The target is a FeoA-like domain-containing protein, from a family associated with ferrous iron transport: MEQSILSELAVKGDCKVLKIAGDRAIKKRLLEMGFVKGTEIYVEKVAPLGDPMELVLKGYHLSLRRDEAKHVFIEKL

The starting design is a 93-residue minibinder: GPYKSLVYDAGDGFVARLTITKDDKGNPIYHLTLAHVDYQDVLFSIFDENFNLIGEEFKASDKEAEEFYKNNLKLYEEKKKEALKEFQKKLAQ

Modelled complex:
């Protein structure tokens, strides 16, 4: 199984969440935002300066900074 | 357009999220995720507009998380009920 992190996924890439790393506060926050095991994510675009990432999760749009996204372990689809 | 979502910290490591979509007739469909922060397993439940369960619940987990779920079924039910109560209260505002 090849593990990657969300912050490194290319624009127009698809993935599935495997797990969240970091301390418990970071994990809780990301889980609350919808980054749960099994969730599919599509990287819609990246802002002009390269950050944040604009993502689609279950039909809603979310901006996530790369320093947050680095805690999200994914499986590329 | 964006779907409404509600979040609830149910304690004991459980975080709940309710996402609202619509069926083809415009009726709300409620998607509940109940996740444990430490084991990071997720229970998915879908409810009709009257909060009746549609179909079977689904889990996304590994072997370790599955064993935790099996040994803590009552706690999962308790947290699910607690979260749904809070979400229904918020939706009734």
């Amino acid at each position: 199984m090849e593990q990657s992190i969300l912050s490194e996924l290319a624009v127009k890439g698809d993935c599935k969440v495997l797990k969240i790393a970091g301390d418990r506060a970071i994990k809780k926050r990301l889980l609350e935002m919808g980054f749960v095991k099994g969730t599919e994510i599509y990287v819609e675009k990246v802002a002009p300066l390269g950050d944040p990432m604009e993502l689609v999760l279950k039909g809603y749009h979310l901006s996530l900074r790369r320093d947050e996204a680095k805690h999200v372990f994914i499986e590329k689809l | 357009g964006p779907y409404k979502s509600l979040v609830y910290d149910a304690g004991d490591g459980f975080v709940a999220r309710l996402t609202i979509t619509k069926d083809d007739k415009g009726n709300p469909i409620y998607h509940l995720t109940l996740a444990h922060v430490d084991y990071q397993d997720v229970l998915f439940s879908i409810f009709d507009e009257n909060f009746n369960l549609i179909g079977e619940e689904f889990k996304a987990s590994d072997k370790e998380a599955e064993e935790f779920y099996k040994n803590n079924l009552k706690l999962y039910e308790e947290k699910k009920k607690e979260a749904l109560k809070e979400f229904q209260k918020k939706l009734a505002q």

The site combines a target helix, bearing Arg24, Lys27, Lys28, Leu31, Glu32 and Met33, with nearby strands and loops that include Ile20, Val36, Lys37 and Tyr60. It mixes nonpolar patches with charged, mostly basic, side chains, and the binder meets it with strands and loops. All structures and changes in binding described here are computed, and none has been checked by measurement. Each trial modifies the parent, the best design up to that point.

The first trial combines Asp9 to Gln with Gln40 to Glu. The binder's Asp9 forms a salt bridge with target Lys28, while Gln40 lies against target Lys19 and Ile20 and hydrogen-bonds to the Ile20 backbone. In the prediction, the pair appears highly detrimental to binding, and no reliable pose emerges. Losing the salt bridge may matter, but the two effects cannot be separated.

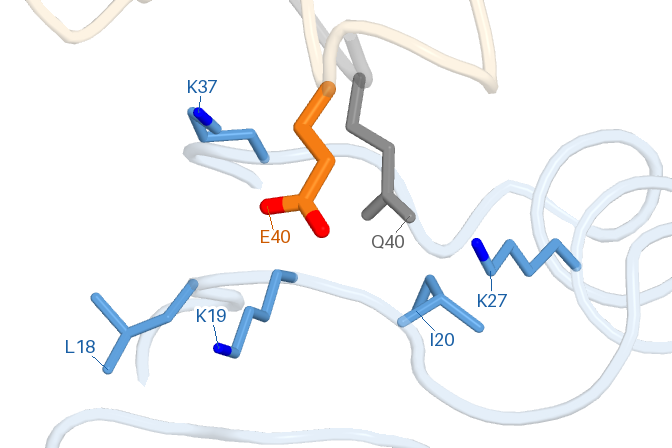
Gln40 to Glu, overlaid on the parent's pose near target Lys19, Ile20 and Lys27, with the old side chain gray, the new one orange and target residues blue. Here and below, any dashes link polar atoms that lie close in one sampled model; a bond that most other predictions lack is treated as absent in the text.

Next is Val7 to Tyr, at a strand position touching target Glu32. Predicted binding deteriorates sharply, and the model cannot place the binder with confidence. A large ring may not fit where valine sat.

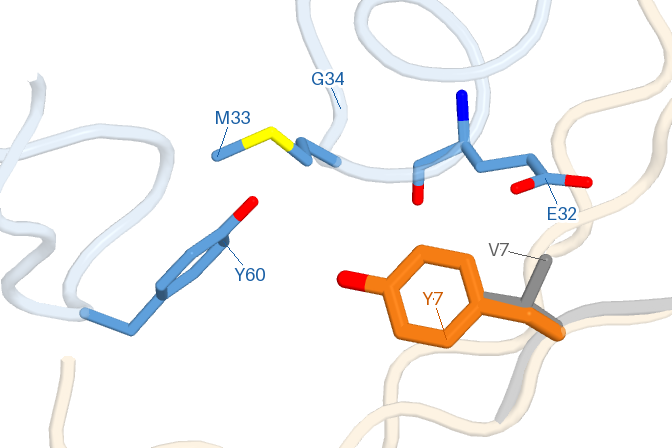
Val7 to Tyr, overlaid on the parent's pose near target Glu32 and Met33.

Ala35 to Leu enlarges a strand residue that only grazes target Val36. Grafting it onto the parent greatly loosens the modelled grip and leaves the pose uncertain. The gap beside the target may be too narrow for leucine.

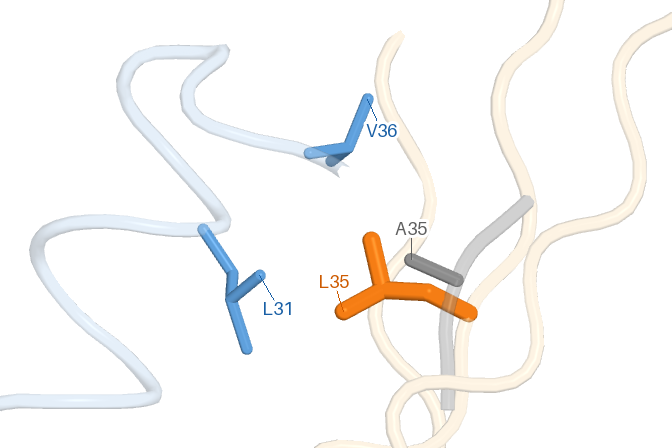
Ala35 to Leu, beside target Leu31 and Val36.

Pro2 to Asn is paired with Gln40 to Trp. The loop proline brushes target Gly59 and Tyr60, and the glutamine holds the backbone of target Ile20. This binder is predicted to be far looser than the parent. Without a dependable pose, neither substitution can be singled out.

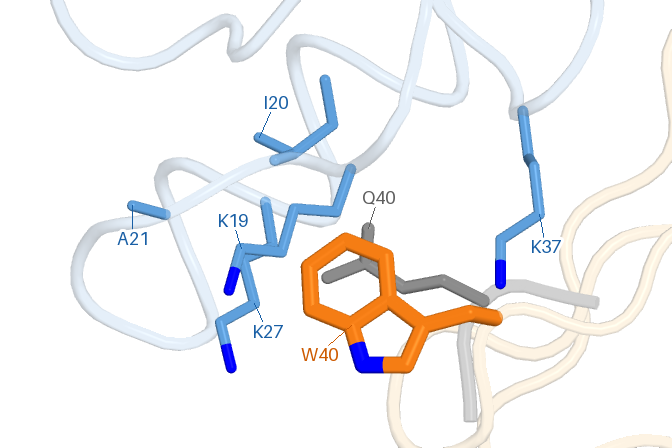
Gln40 to Trp, overlaid on the parent's pose near target Lys19 and Ile20.

Gln40 to Val changes that same strand position alone. Per the model, it probably impairs recognition. Valine still touches target Ile20 but cannot make the hydrogen bond, and the salt bridge from binder Asp62 to target Lys37 also disappears. A polar tip seems useful here.

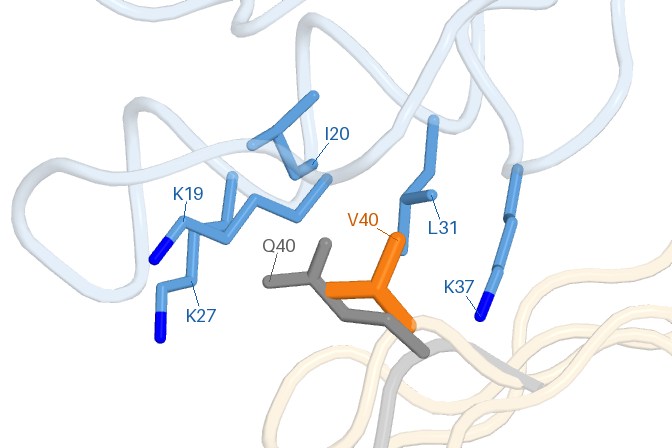
Gln40 to Val, beside target Lys19, Ile20 and Lys27.

Tyr3 to Asp replaces a loop ring resting on target Gly59. For this binder, the computed association is favored over the parent's, and Asp3 is carried forward. The aspartate makes no lasting contact. Binder Val15 gains target Lys28, while binder Ala60 and Asp62 let go of target Lys37, so the contacts offer no clear explanation.

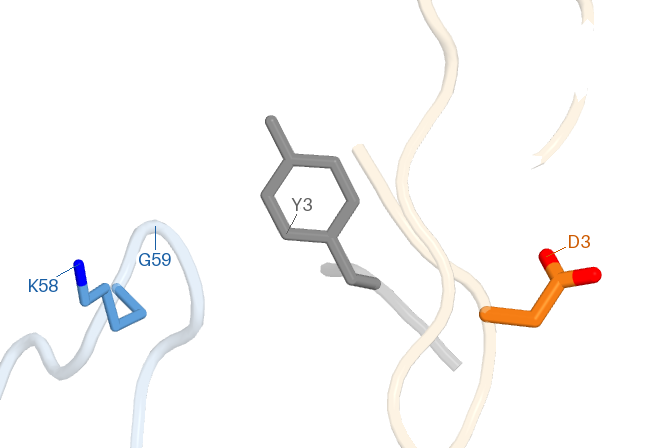
Tyr3 to Asp, near target Lys58 and Gly59.

Val15 to Arg and Val42 to Trp enlarge two strand residues, the first touching target Lys28 and Glu32, the second target Val36. Together they appear very damaging to predicted binding, with no trustworthy pose. Either could crowd the interface.

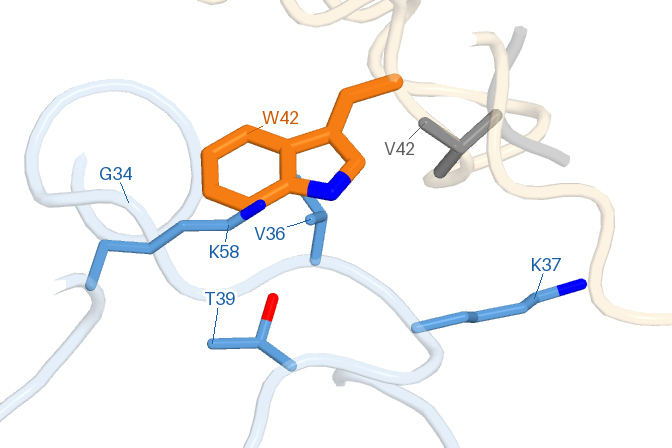
Val42 to Trp, near target Gly34, Val36 and Lys37.

Val42 to Arg alters only the residue against target Val36. Modelled binding deteriorates. Arginine scarcely reaches Val36, and binder Phe44 loses its own contact there. This nonpolar patch probably prefers a compact, uncharged partner.

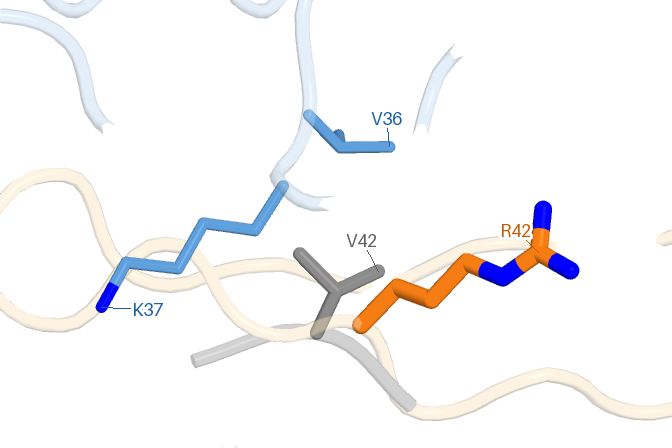
Val42 to Arg, beside target Val36 and Lys37.

Phe44 to Met changes the other strand residue on target Val36. Introducing it leaves the predicted grip about the same, and the parent keeps its phenylalanine. Methionine finds no stable contact, which suggests that the ring contributes little in this pose.

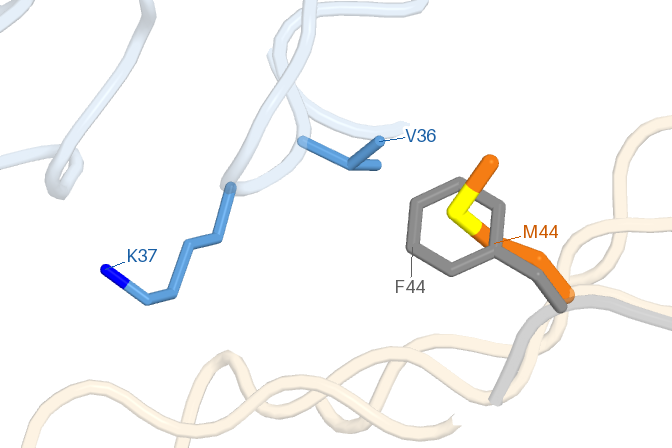
Phe44 to Met, near target Val36 and Lys37.

Pro2 to Lys, in a loop, comes with Thr33 to Ile, in a strand. Neither old residue holds a contact in this parent. The variant is predicted to bind more tightly, and both substitutions are kept.

The pose shifts, setting Lys2 against target Leu62 and Ile33 against target Glu32 and Met33. Binder Gly1 now hydrogen-bonds through its backbone to target Glu54, and binder Asp3 bonds to the backbone of target His61 through both main chain and side chain. Binder Arg17 gives up its hydrogen bond to target Tyr60. New nonpolar packing and an anchored amino terminus plausibly outweigh the losses, though neither substitution can take sole credit.

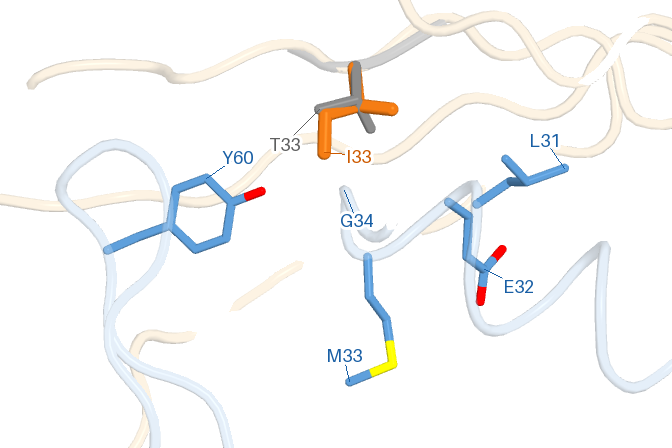
Thr33 to Ile, with the old binder overlaid on the new pose near target Glu32 and Met33.

Ala35 to Ile acts on an alanine that now sits against target Leu31. The model indicates strongly impaired recognition. Isoleucine touches both Leu31 and Val36, but the pose moves and the binder's first three residues lose contacts with target Glu54, Leu62 and His61. As with leucine, the extra bulk probably keeps the binder from seating closely.

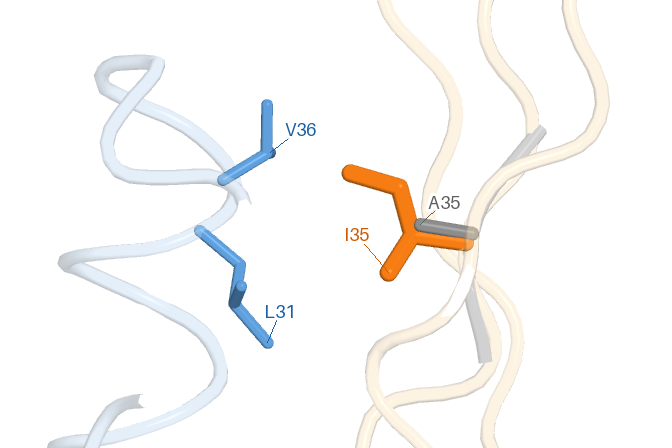
Ala35 to Ile, with the old binder overlaid on the new pose near target Leu31 and Val36.

Asp3 to Thr alters the residue bonded to the backbone of target His61. The computed association is heavily disfavored relative to the parent's. Threonine rests on target Tyr60 instead, the pose shifts, and binder Gly1 and Lys2 lose their partners. The carboxylate, a good acceptor for a backbone NH, may be what secures this segment.

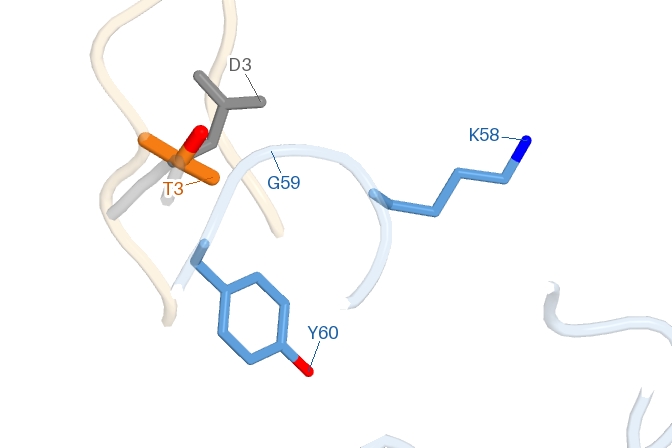
Asp3 to Thr, with the old binder overlaid on the new pose near target Gly59 and Tyr60.

Asp3 to Tyr restores the starting residue at the same His61 contact. It appears highly detrimental to modelled binding. The ring lies on target Gly59 and Tyr60, and again the pose changes and the terminal contacts go. Packing seems a poor replacement for the hydrogen bonds.

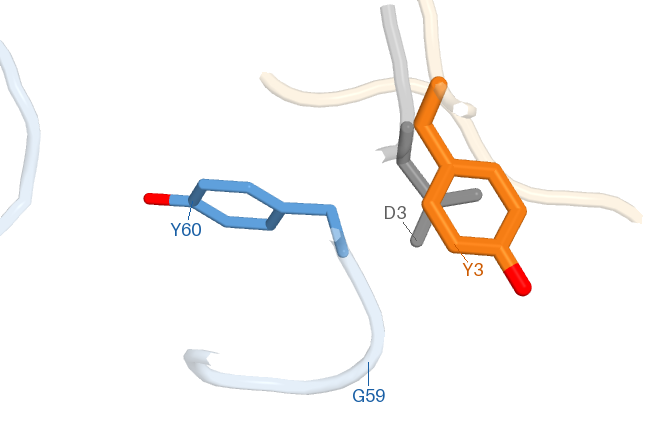
Asp3 to Tyr, with the old binder overlaid on the new pose near target Gly59 and Tyr60.

Gln40 to Glu is now tried alone, with the glutamine lying against target Leu31. Predicted binding improves, and Glu40 joins the parent. It keeps the Leu31 contact and adds packing and a salt bridge with target Lys27, so charge complementarity is the likely reason. The first trial included this substitution too, but alongside the loss of Asp9 and in a parent with a different pose.

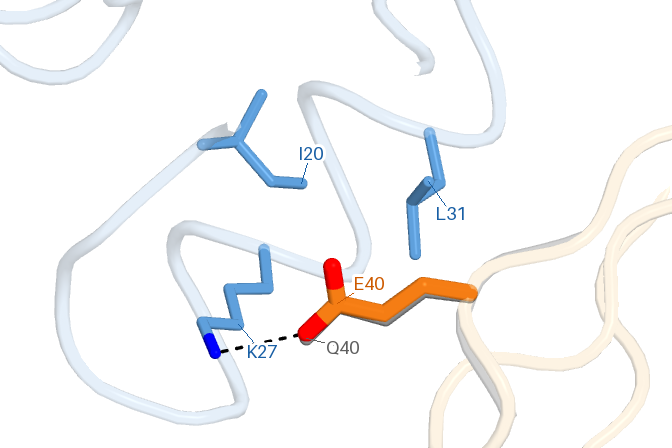
Gln40 to Glu, beside target Ile20, Lys27 and Leu31.

Phe47 to Tyr adds a hydroxyl to a strand residue with no regular target contact. Grafting it onto the parent improves the computed grip, and it is retained. Tyrosine also stays clear of the target, but binder Glu57 gains a salt bridge with target Lys58, and binder Lys59 settles against target Val36 and Gly38. The effect is presumably indirect, perhaps an adjustment of the neighboring strand.

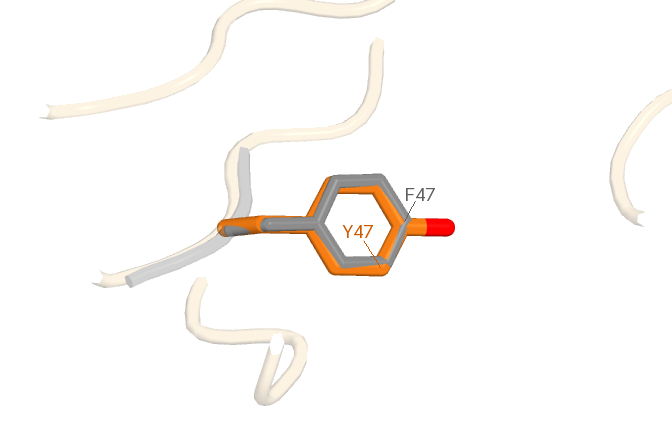
Phe47 to Tyr, with no target residue near enough to be drawn.

Asp3 to Tyr is tested in this parent, where aspartate still bonds to the backbone of target His61. The binder is expected to be far looser. Tyrosine touches target Tyr60 and His61 without those bonds, and binder Thr21 and His31 lose contacts with target Tyr60 and Gly59, respectively. This again suggests that Asp3 positions the surrounding interface.

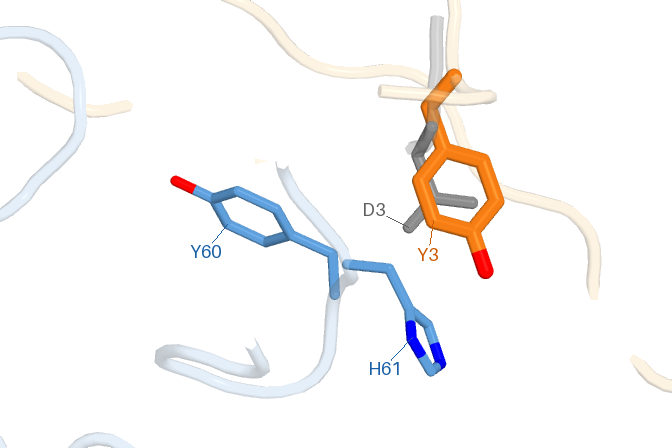
Asp3 to Tyr, beside target Tyr60 and His61.

Arg17 to His is combined with Phe44 to Tyr, both in strands. The arginine lies along target Glu32 and Met33, and the phenylalanine now covers target Gly34, Val36 and Lys58. Per the model, the pair probably impairs recognition severely. Tyrosine keeps the ring's contacts and adds hydrogen bonds to target Thr39 and the Gly34 backbone, whereas histidine loses Met33 and binder His31 leaves target Gly59. The shorter residue at 17 or the cost of burying a hydroxyl at 44 could be responsible.

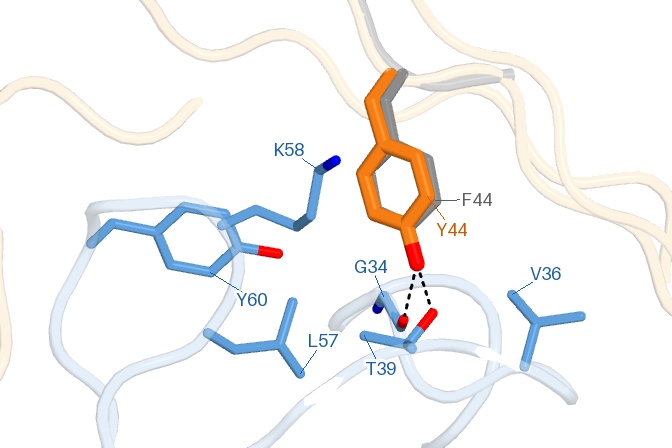
Phe44 to Tyr, among target Gly34, Val36, Thr39 and Lys58.

The best design overall carries Pro2 to Lys, Tyr3 to Asp, Thr33 to Ile, Gln40 to Glu and Phe47 to Tyr. It is predicted to bind far better than the start, with a confidently modelled interface: GKDKSLVYDAGDGFVARLTITKDDKGNPIYHLILAHVDYEDVLFSIYDENFNLIGEEFKASDKEAEEFYKNNLKLYEEKKKEALKEFQKKLAQ

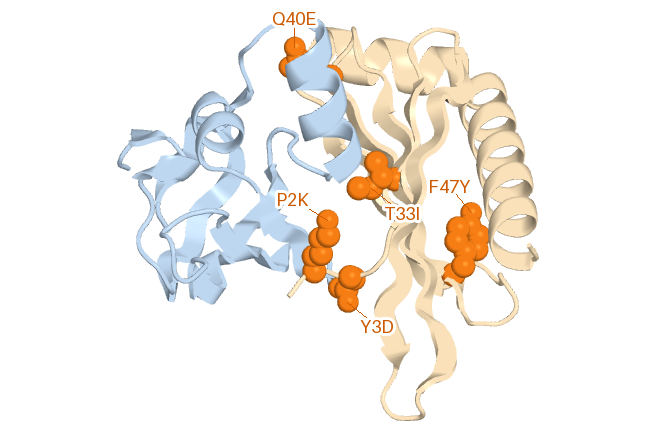
The final complex, with the target pale blue, the binder pale orange and the side chains that differ from the start as orange spheres.

The predictions favor a binder that answers this target's basic residues with carboxylates. Glu40 pairs with target Lys27, and Asp9, Asp38 and Glu57 pair with target Lys28, Arg24 and Lys58, although only Glu40 was tested in isolation. Binder position 3 wants aspartate, hydrogen-bonded to the backbone of target His61. The center favors close nonpolar packing, with binder Ala35 on target Leu31 and Val42 on Leu31 and Val36. Ile33 on target Met33 and Lys2 on target Leu62 are supported as a pair, and Tyr47 seems to help from outside the interface.

The predictions discourage larger side chains at binder position 35, tyrosine at 7, arginine at 42, valine at 40, threonine or tyrosine at 3, and the combination of His17 with Tyr44. An added contact is favored only when the rest of the binder stays well seated.